User: How does a binder grip a site made of small hydrophobic side chains, acidic groups and stretches of loop? The target is UPF0235 protein HYX44_15265 from Burkholderiales, and the binder is a nanobody.

Target sequence: MSKPSPTPSTPWPCLRQEGKGQTQRAVLDISVSPNAKKTELVGWHDGALRIRLAAPPVDGAANDALRKWLAHELGLSQSQVELLRGASGRRKQWALDTSIEAVAAWLATQPTLQN

Starting nanobody: EVQLVESGGGLVQPGGSLRLSCAASGRTSSILLMAWYRQAPGKGRELVAGIIADVYTSYADSVKGRFTISRDNAKNTLYLQMNSLRPEDTAVYYCVALSSYSRGMTFDNEKTYNYWGQGTLVTVSS

In silico complex, binder last:
Amino acid sequence: MSKPSPTPSTPWPCLRQEGKGQTQRAVLDISVSPNAKKTELVGWHDGALRIRLAAPPVDGAANDALRKWLAHELGLSQSQVELLRGASGRRKQWALDTSIEAVAAWLATQPTLQN
Amino acid sequence: EVQLVESGGGLVQPGGSLRLSCAASGRTSSILLMAWYRQAPGKGRELVAGIIADVYTSYADSVKGRFTISRDNAKNTLYLQMNSLRPEDTAVYYCVALSSYSRGMTFDNEKTYNYWGQGTLVTVSS
Repeated sequence: MSKPSPTPSTPWPCLRQEGKGQTQRAVLDISVSPNAKKTELVGWHDGALRIRLAAPPVDGAANDALRKWLAHELGLSQSQVELLRGASGRRKQWALDTSIEAVAAWLATQPTLQN
Repeated sequence: EVQLVESGGGLVQPGGSLRLSCAASGRTSSILLMAWYRQAPGKGRELVAGIIADVYTSYADSVKGRFTISRDNAKNTLYLQMNSLRPEDTAVYYCVALSSYSRGMTFDNEKTYNYWGQGTLVTVSS
């Protein structure tokens, strides 16, 4: 127990830990651009991941498409991907039932985020 | 096809310092995570420190403030600077690496890593 490591400070401003110990989750800030031909991560926007999304600009459709895409990319079930904030906005916060390390490694392998 | 070779272990007195090195060879560009694990006599393996992308680091509570992990990608080498060593730091230290993304990967799950070095012994004793 308990000396938590509340150091949510990753080198990615879009990524932080929520919760403690065995119940911790990763939280990811995402800025969406709907009406794309395919869903893809395209870079950064104001500290969030910028994702071009293959969904119409309708809040429910966009949120459903993004949940599915995140689940697929990270190897999670859709029930492990929870929208926390931004149901009707472009900037959204998503909780992911996985480790910070898994999300960090995923980010580190994304070609559009590397120089 | 990654090979890891540790060096720098030895005998040191309490309060002393050592720097461990881990030379990585083979398909090193595919490495996602690296870490140092240790195993004291009669005990299980435990995480000492881990690193992703040369910037995201995590340390076991027992070594925070005393040990520093770093990686030099140009030399394909992982380091562990160990300061203020204590007898309880006595262990075989292993360099470990992961080259494949997998769900649920974390620094402190030893099943995460698919490459392990042979180990280098650190003995802290007066």

Reply: It has to cover nonpolar surface while leaving charges and backbone groups with partners or access to water. Every structure and binding outcome here is predicted, not measured.

Numbering runs sequentially along each chain, with no antibody scheme. At the start, the binder's L32, I52, Y56, M105 and F107 lie against the target helix spanning I100 to T109. Its V55 and Y56 meet the target's proline-rich N-terminal loop, while its Y101 and R103 hydrogen-bond to the backbone of target L74 and G75, respectively.

User: What does F107L do in the binder's CDR3?

Reply: Predicted affinity falls. F107 rests against target E101, and with leucine the nanobody cannot be placed reliably. A broad ring may cover the glutamate's methylene groups better than a smaller, branched side chain, though there are no trustworthy new contacts to compare.

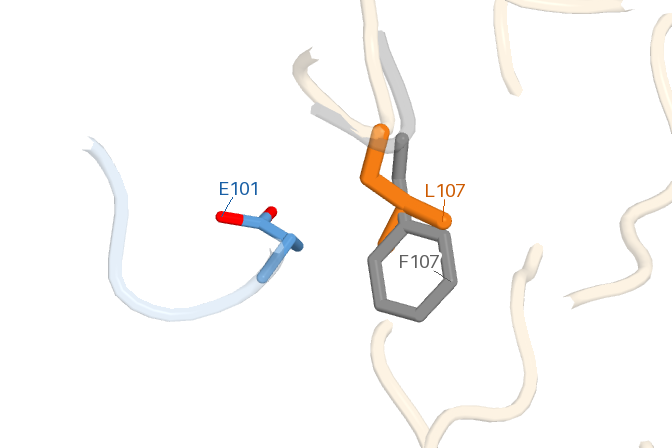
F107L laid onto the earlier pose near target E101, with the old side chain gray, the new one orange and the target blue. Only one of the repeated predictions is pictured each time, with dashes for its possible hydrogen bonds; the discussion ignores those that don't recur across predictions.

User: What about I52Y, in CDR2?

Reply: That swap is a predicted loss. I52 fits against target E101, A104 and A105, whereas the tyrosine variant has no dependable binding arrangement. Alanines let a partner come close to a helix, so there is probably too little room for the ring.

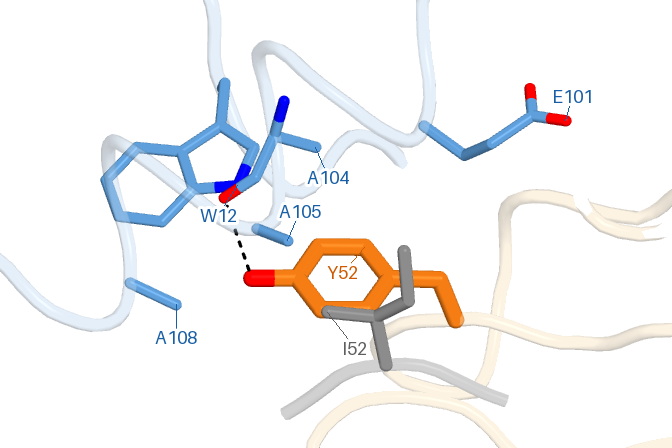
I52Y with target W12, E101, A104, A105 and A108.

User: How does R103K fare in CDR3?

Reply: Predicted affinity holds level. Arginine touches target G75 and hydrogen-bonds to its backbone, while lysine lies against target L76 instead. Either that bond contributes little or the new packing offsets it. The starting design remains the current lead.

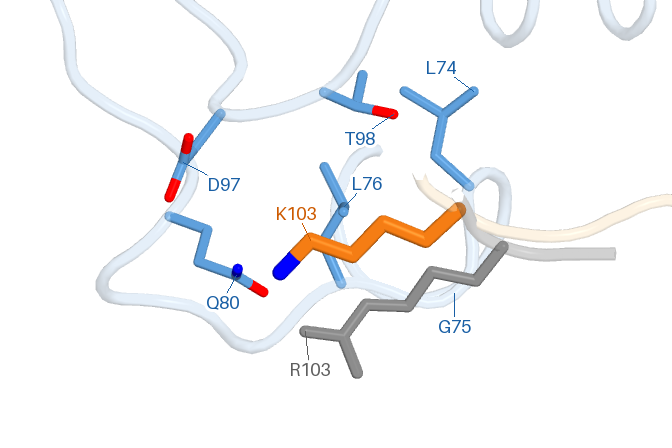
R103K with target L74, G75, L76, D97 and T98.

User: And T106S, further along that loop?

Reply: There is no appreciable predicted change. T106 only grazes target S99 and E101, and serine makes no lasting contact. Threonine's extra methyl group seems to matter little in this pose, and the swap is not kept.

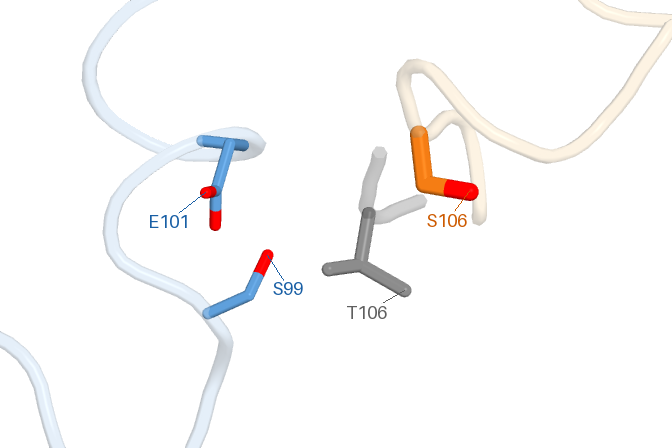
T106S beside target S99 and E101.

User: What happens with I52V?

Reply: Predicted affinity stays about the same. Valine keeps the contact with target A104 but gives up those with E101 and A105. Taken with the tyrosine trial, this suggests the position tolerates a little trimming better than added bulk. The current lead retains I52.

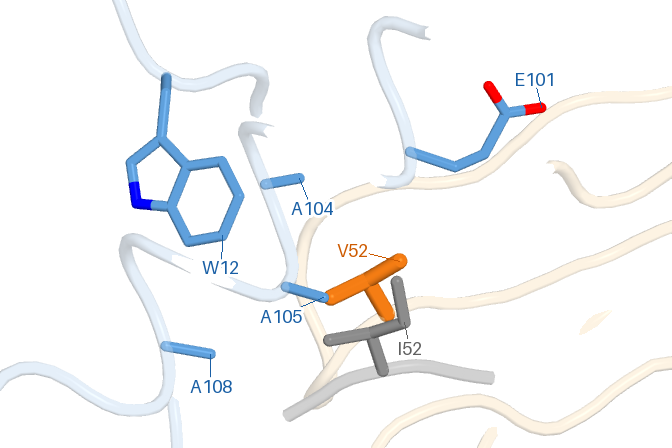
I52V with target W12, E101, A104, A105 and A108.

User: What comes of Y56F, in CDR2?

Reply: It brings a predicted gain and becomes the current lead. Tyrosine contacts target T10, P11, I100 and E101. Phenylalanine lies along the target loop from P8 through W12 and touches A104. Without a hydroxyl that needs water or a bonding partner, the ring may settle more easily among prolines and tryptophan.

The pose also shifts. The backbones of binder R103 and F107 gain hydrogen bonds to target T98 and E101, respectively, and binder T106 now meets E101. Binder L32 loses its packing with target T109, as does binder M105 with target A105. The benefit may therefore come from the wider rearrangement.

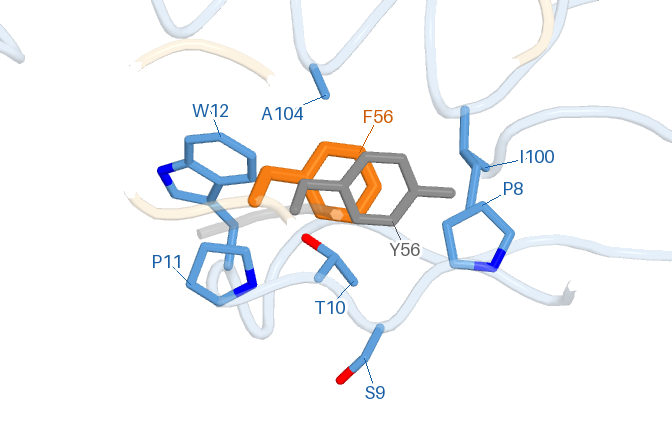
Y56F with target P8 through W12, I100 and A104.

User: How does L32S, in CDR1, compare with that lead?

Reply: Predicted affinity falls sharply. L32 only brushes target A105 and T109, yet the serine variant finds no reliable placement. Such light contacts do not explain so large a loss. Leucine might support the shape of the binding loops in a way a small polar residue cannot.

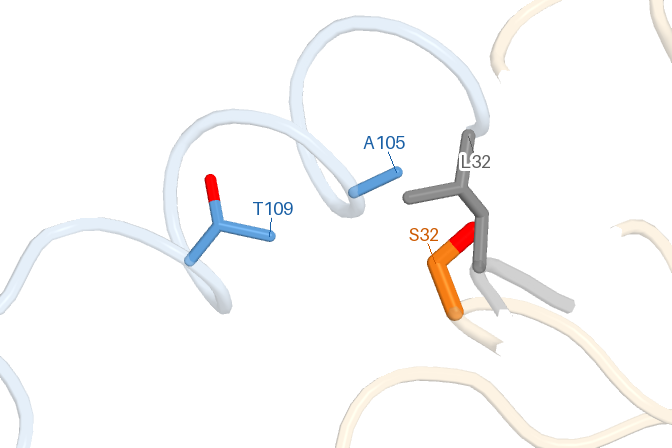
L32S laid onto the earlier pose, with target A105 and T109.

User: What does Y59A do?

Reply: It leaves predicted affinity essentially unchanged. This CDR2 tyrosine just skims target P6, and alanine has no persistent contact. The ring appears to add little at the interface despite its size, but the current lead keeps it.

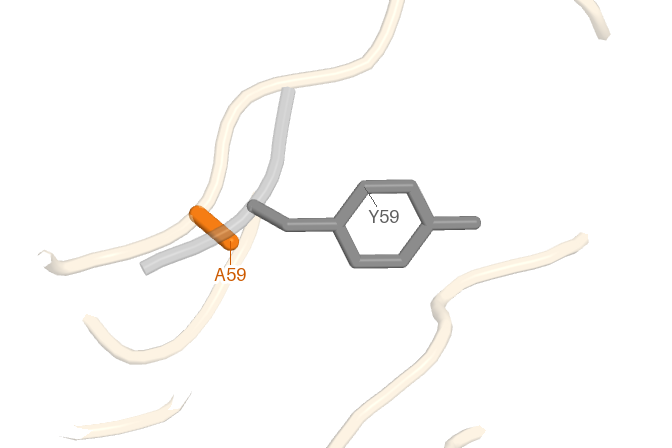
Y59A, with no target residue close enough to be drawn.

User: And S58I, next door?

Reply: The result is a predicted loss. S58 sits against target P8, while isoleucine leaves it and only grazes target E101. The CDR3 contacts that arrive with Y56F disappear, and the earlier packing on target T109 and A105 returns. The branched side chain seems to push the nanobody back toward its starting pose.

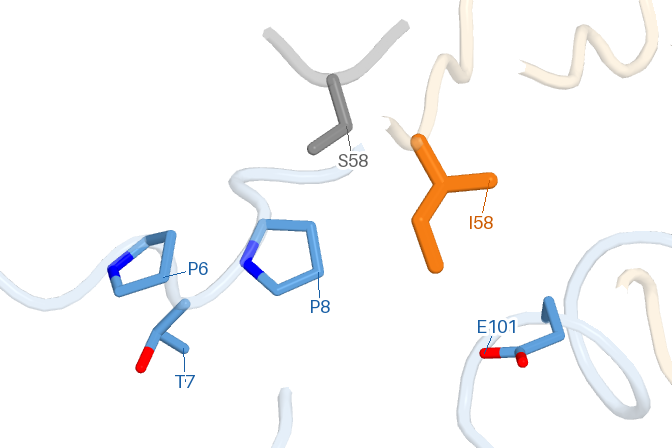
S58I with target P6, T7, P8 and E101.

User: What is the outcome of G104R, in CDR3?

Reply: Predicted affinity rises, and the current lead becomes Y56F/G104R. Glycine has no stable contact with the target. Arginine forms a salt bridge with target D97 and hydrogen-bonds to the backbone of target Q22 and Q24. Its length and positive, donor-rich tip plausibly suit this patch of carboxylate and carbonyl oxygens. The backbone of neighboring binder R103 also gains hydrogen bonding to target S99.

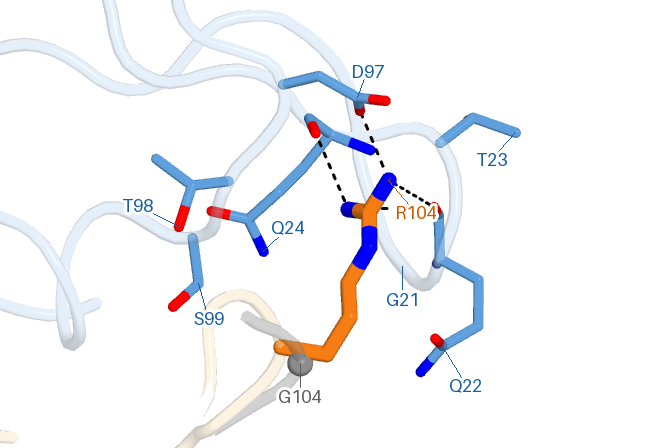
G104R with target G21 through Q24 and D97 through S99.

User: What about N114D, near the end of CDR3?

Reply: The prediction is flat, so the swap is left out. Neither asparagine nor aspartate engages the target steadily, which may be why the added charge matters little. Binder R103 stops packing against target T98, at no evident cost.

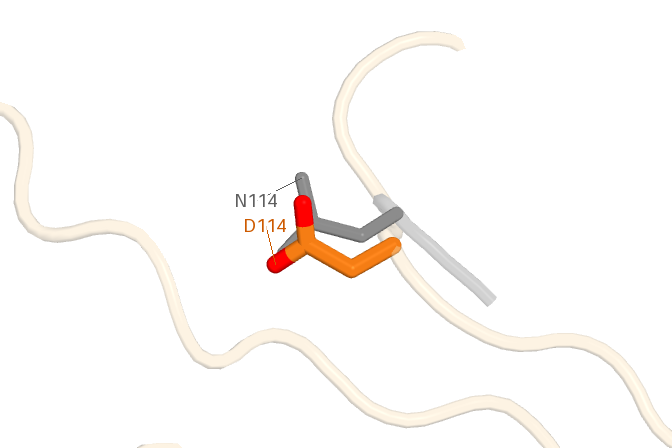
N114D, with no target residue near enough to show.

User: How does M105V turn out?

Reply: It gives a large predicted loss. In the current lead, this CDR3 methionine lies across target A102 and A105. Valine keeps the backbone hydrogen bond to target S99 but contacts E101 instead of the alanines. Binder R103 also loses its salt bridge and hydrogen bond to target D97, along with its packing on T98. A long, flexible side chain probably reaches helix surface that a short, branched one cannot, and may help position the loop.

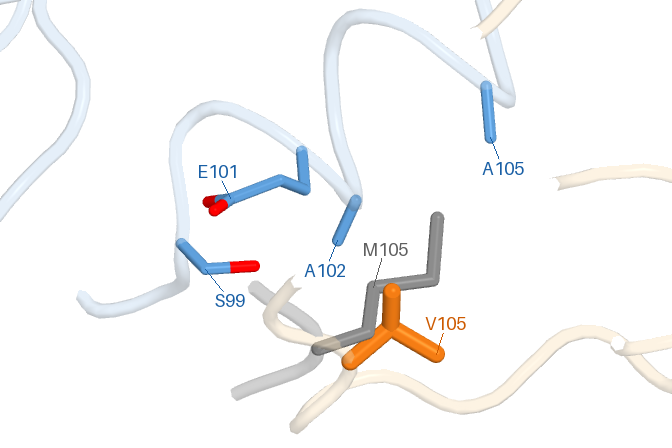
M105V with target S99, E101, A102 and A105.

User: What does V55I do in CDR2?

Reply: Predicted affinity is much the same. Both side chains rest against target P11, a natural partner for a nonpolar group, and the extra carbon finds nothing new. V55 stays.

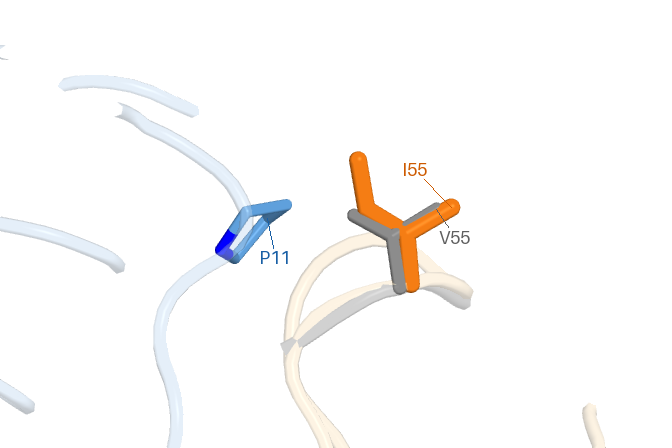
V55I beside target P11.

User: And S102D, in CDR3?

Reply: This trial shows neither a predicted gain nor a loss. Serine and aspartate both make only glancing contact with target A102, so the carboxylate apparently finds no partner and causes no conflict. The current lead is unchanged.

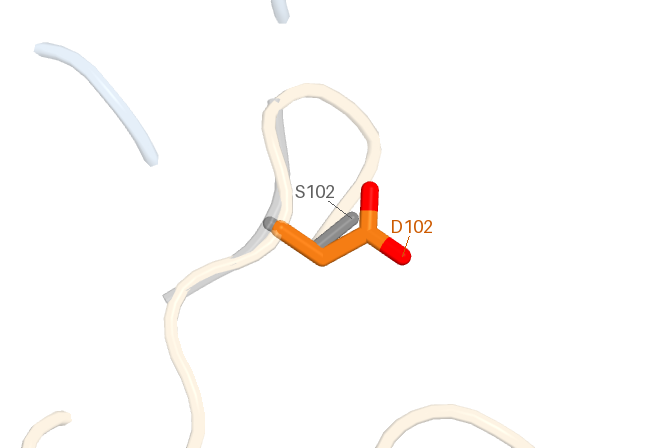
S102D, with no target residue close enough to be drawn.

User: What happens with R103P?

Reply: It is a predicted gain, making Y56F/R103P/G104R the current lead. Arginine contacts target L76 and T98, forms a salt bridge and hydrogen bond with D97, and bonds through its own backbone to T98 and S99. Proline keeps only the L76 packing and the backbone-to-backbone hydrogen bond with S99.

The contacts alone do not explain the gain. Proline may hold CDR3 in a shape suited to binding, while binder R104 still pairs with target D97. Along with the neutral lysine swap, this suggests arginine itself is dispensable here.

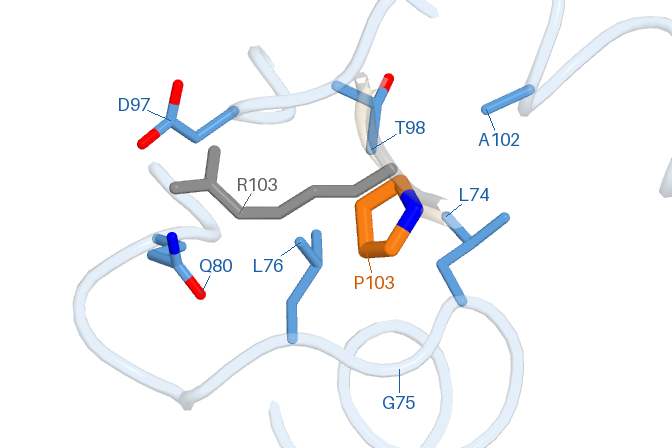
R103P with target L74, G75, L76, D97, T98 and A102.

User: How does L33M fare in CDR1?

Reply: Predicted affinity holds steady. Leucine has no consistent target contact, whereas methionine reaches target E101, which binder M105 now touches too. Further packing around this already contacted glutamate seems to add little, and L33 is retained.

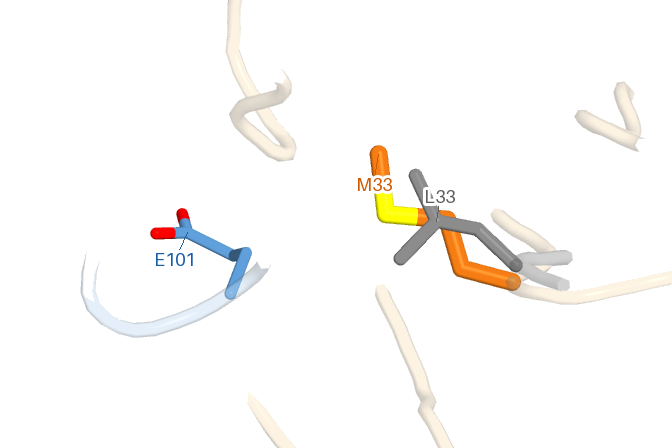
L33M beside target E101.

User: What about S58Q?

Reply: There is no clear predicted change, and S58 stays. Glutamine gives up target P8 for a light touch on E101, and binder M105 loses contact with target A105. Isoleucine also leaves P8, so that alone is unlikely to explain its predicted loss. The difference may be that flexible glutamine spares the CDR3 hydrogen bonds.

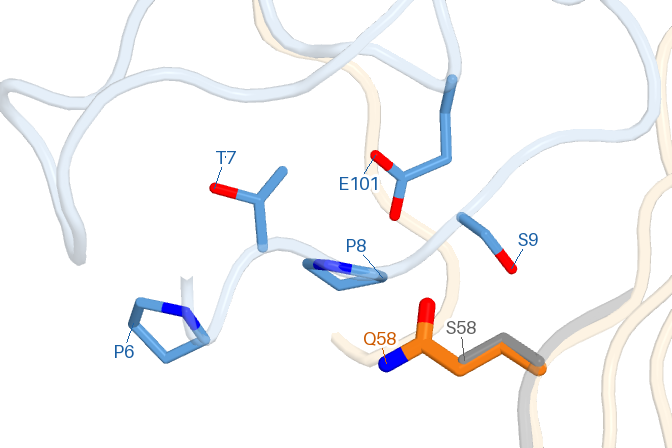
S58Q with target P6 through S9 and E101.

User: Which design ranks highest overall?

Reply: The Y56F/R103P/G104R variant, with a large predicted gain over the start and a confidently modelled interface.

Its sequence: EVQLVESGGGLVQPGGSLRLSCAASGRTSSILLMAWYRQAPGKGRELVAGIIADVFTSYADSVKGRFTISRDNAKNTLYLQMNSLRPEDTAVYYCVALSSYSPRMTFDNEKTYNYWGQGTLVTVSS

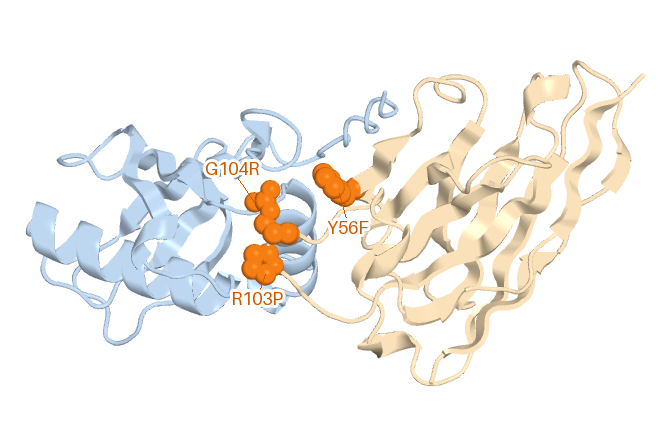
The whole final complex, with the target pale blue, the binder pale orange and the side chains that differ from the start as orange spheres.

User: So what does this target want from a binder?

Reply: The predictions favor close nonpolar packing bordered by well-placed polar bonds. In CDR2, they favor phenylalanine over tyrosine at 56, between the target's proline-rich loop and its helix. Isoleucine or valine serves at binder 52, against the helix, and at 55, against target P11. The backbone of binder T57 pairs with that of target S9.

In CDR3, they favor proline at 103 beside target L76, arginine at 104 reaching target D97, methionine at 105 across the helix alanines, and phenylalanine at 107 against target E101. Backbone hydrogen bonds tie this loop to target S99 and E101. Binder Y101 engages target L74, though no swap tests it.

The predictions disfavor a bulky ring at binder 52, isoleucine at 58, valine at 105, leucine at 107 and serine at 32, where leucine matters despite its light contact. The swaps tried at 33, 59, 102, 106 and 114 make little predicted difference. Extra contacts do not by themselves raise predicted affinity, so each side chain is best judged both by its own fit and by its effect on the loops around it.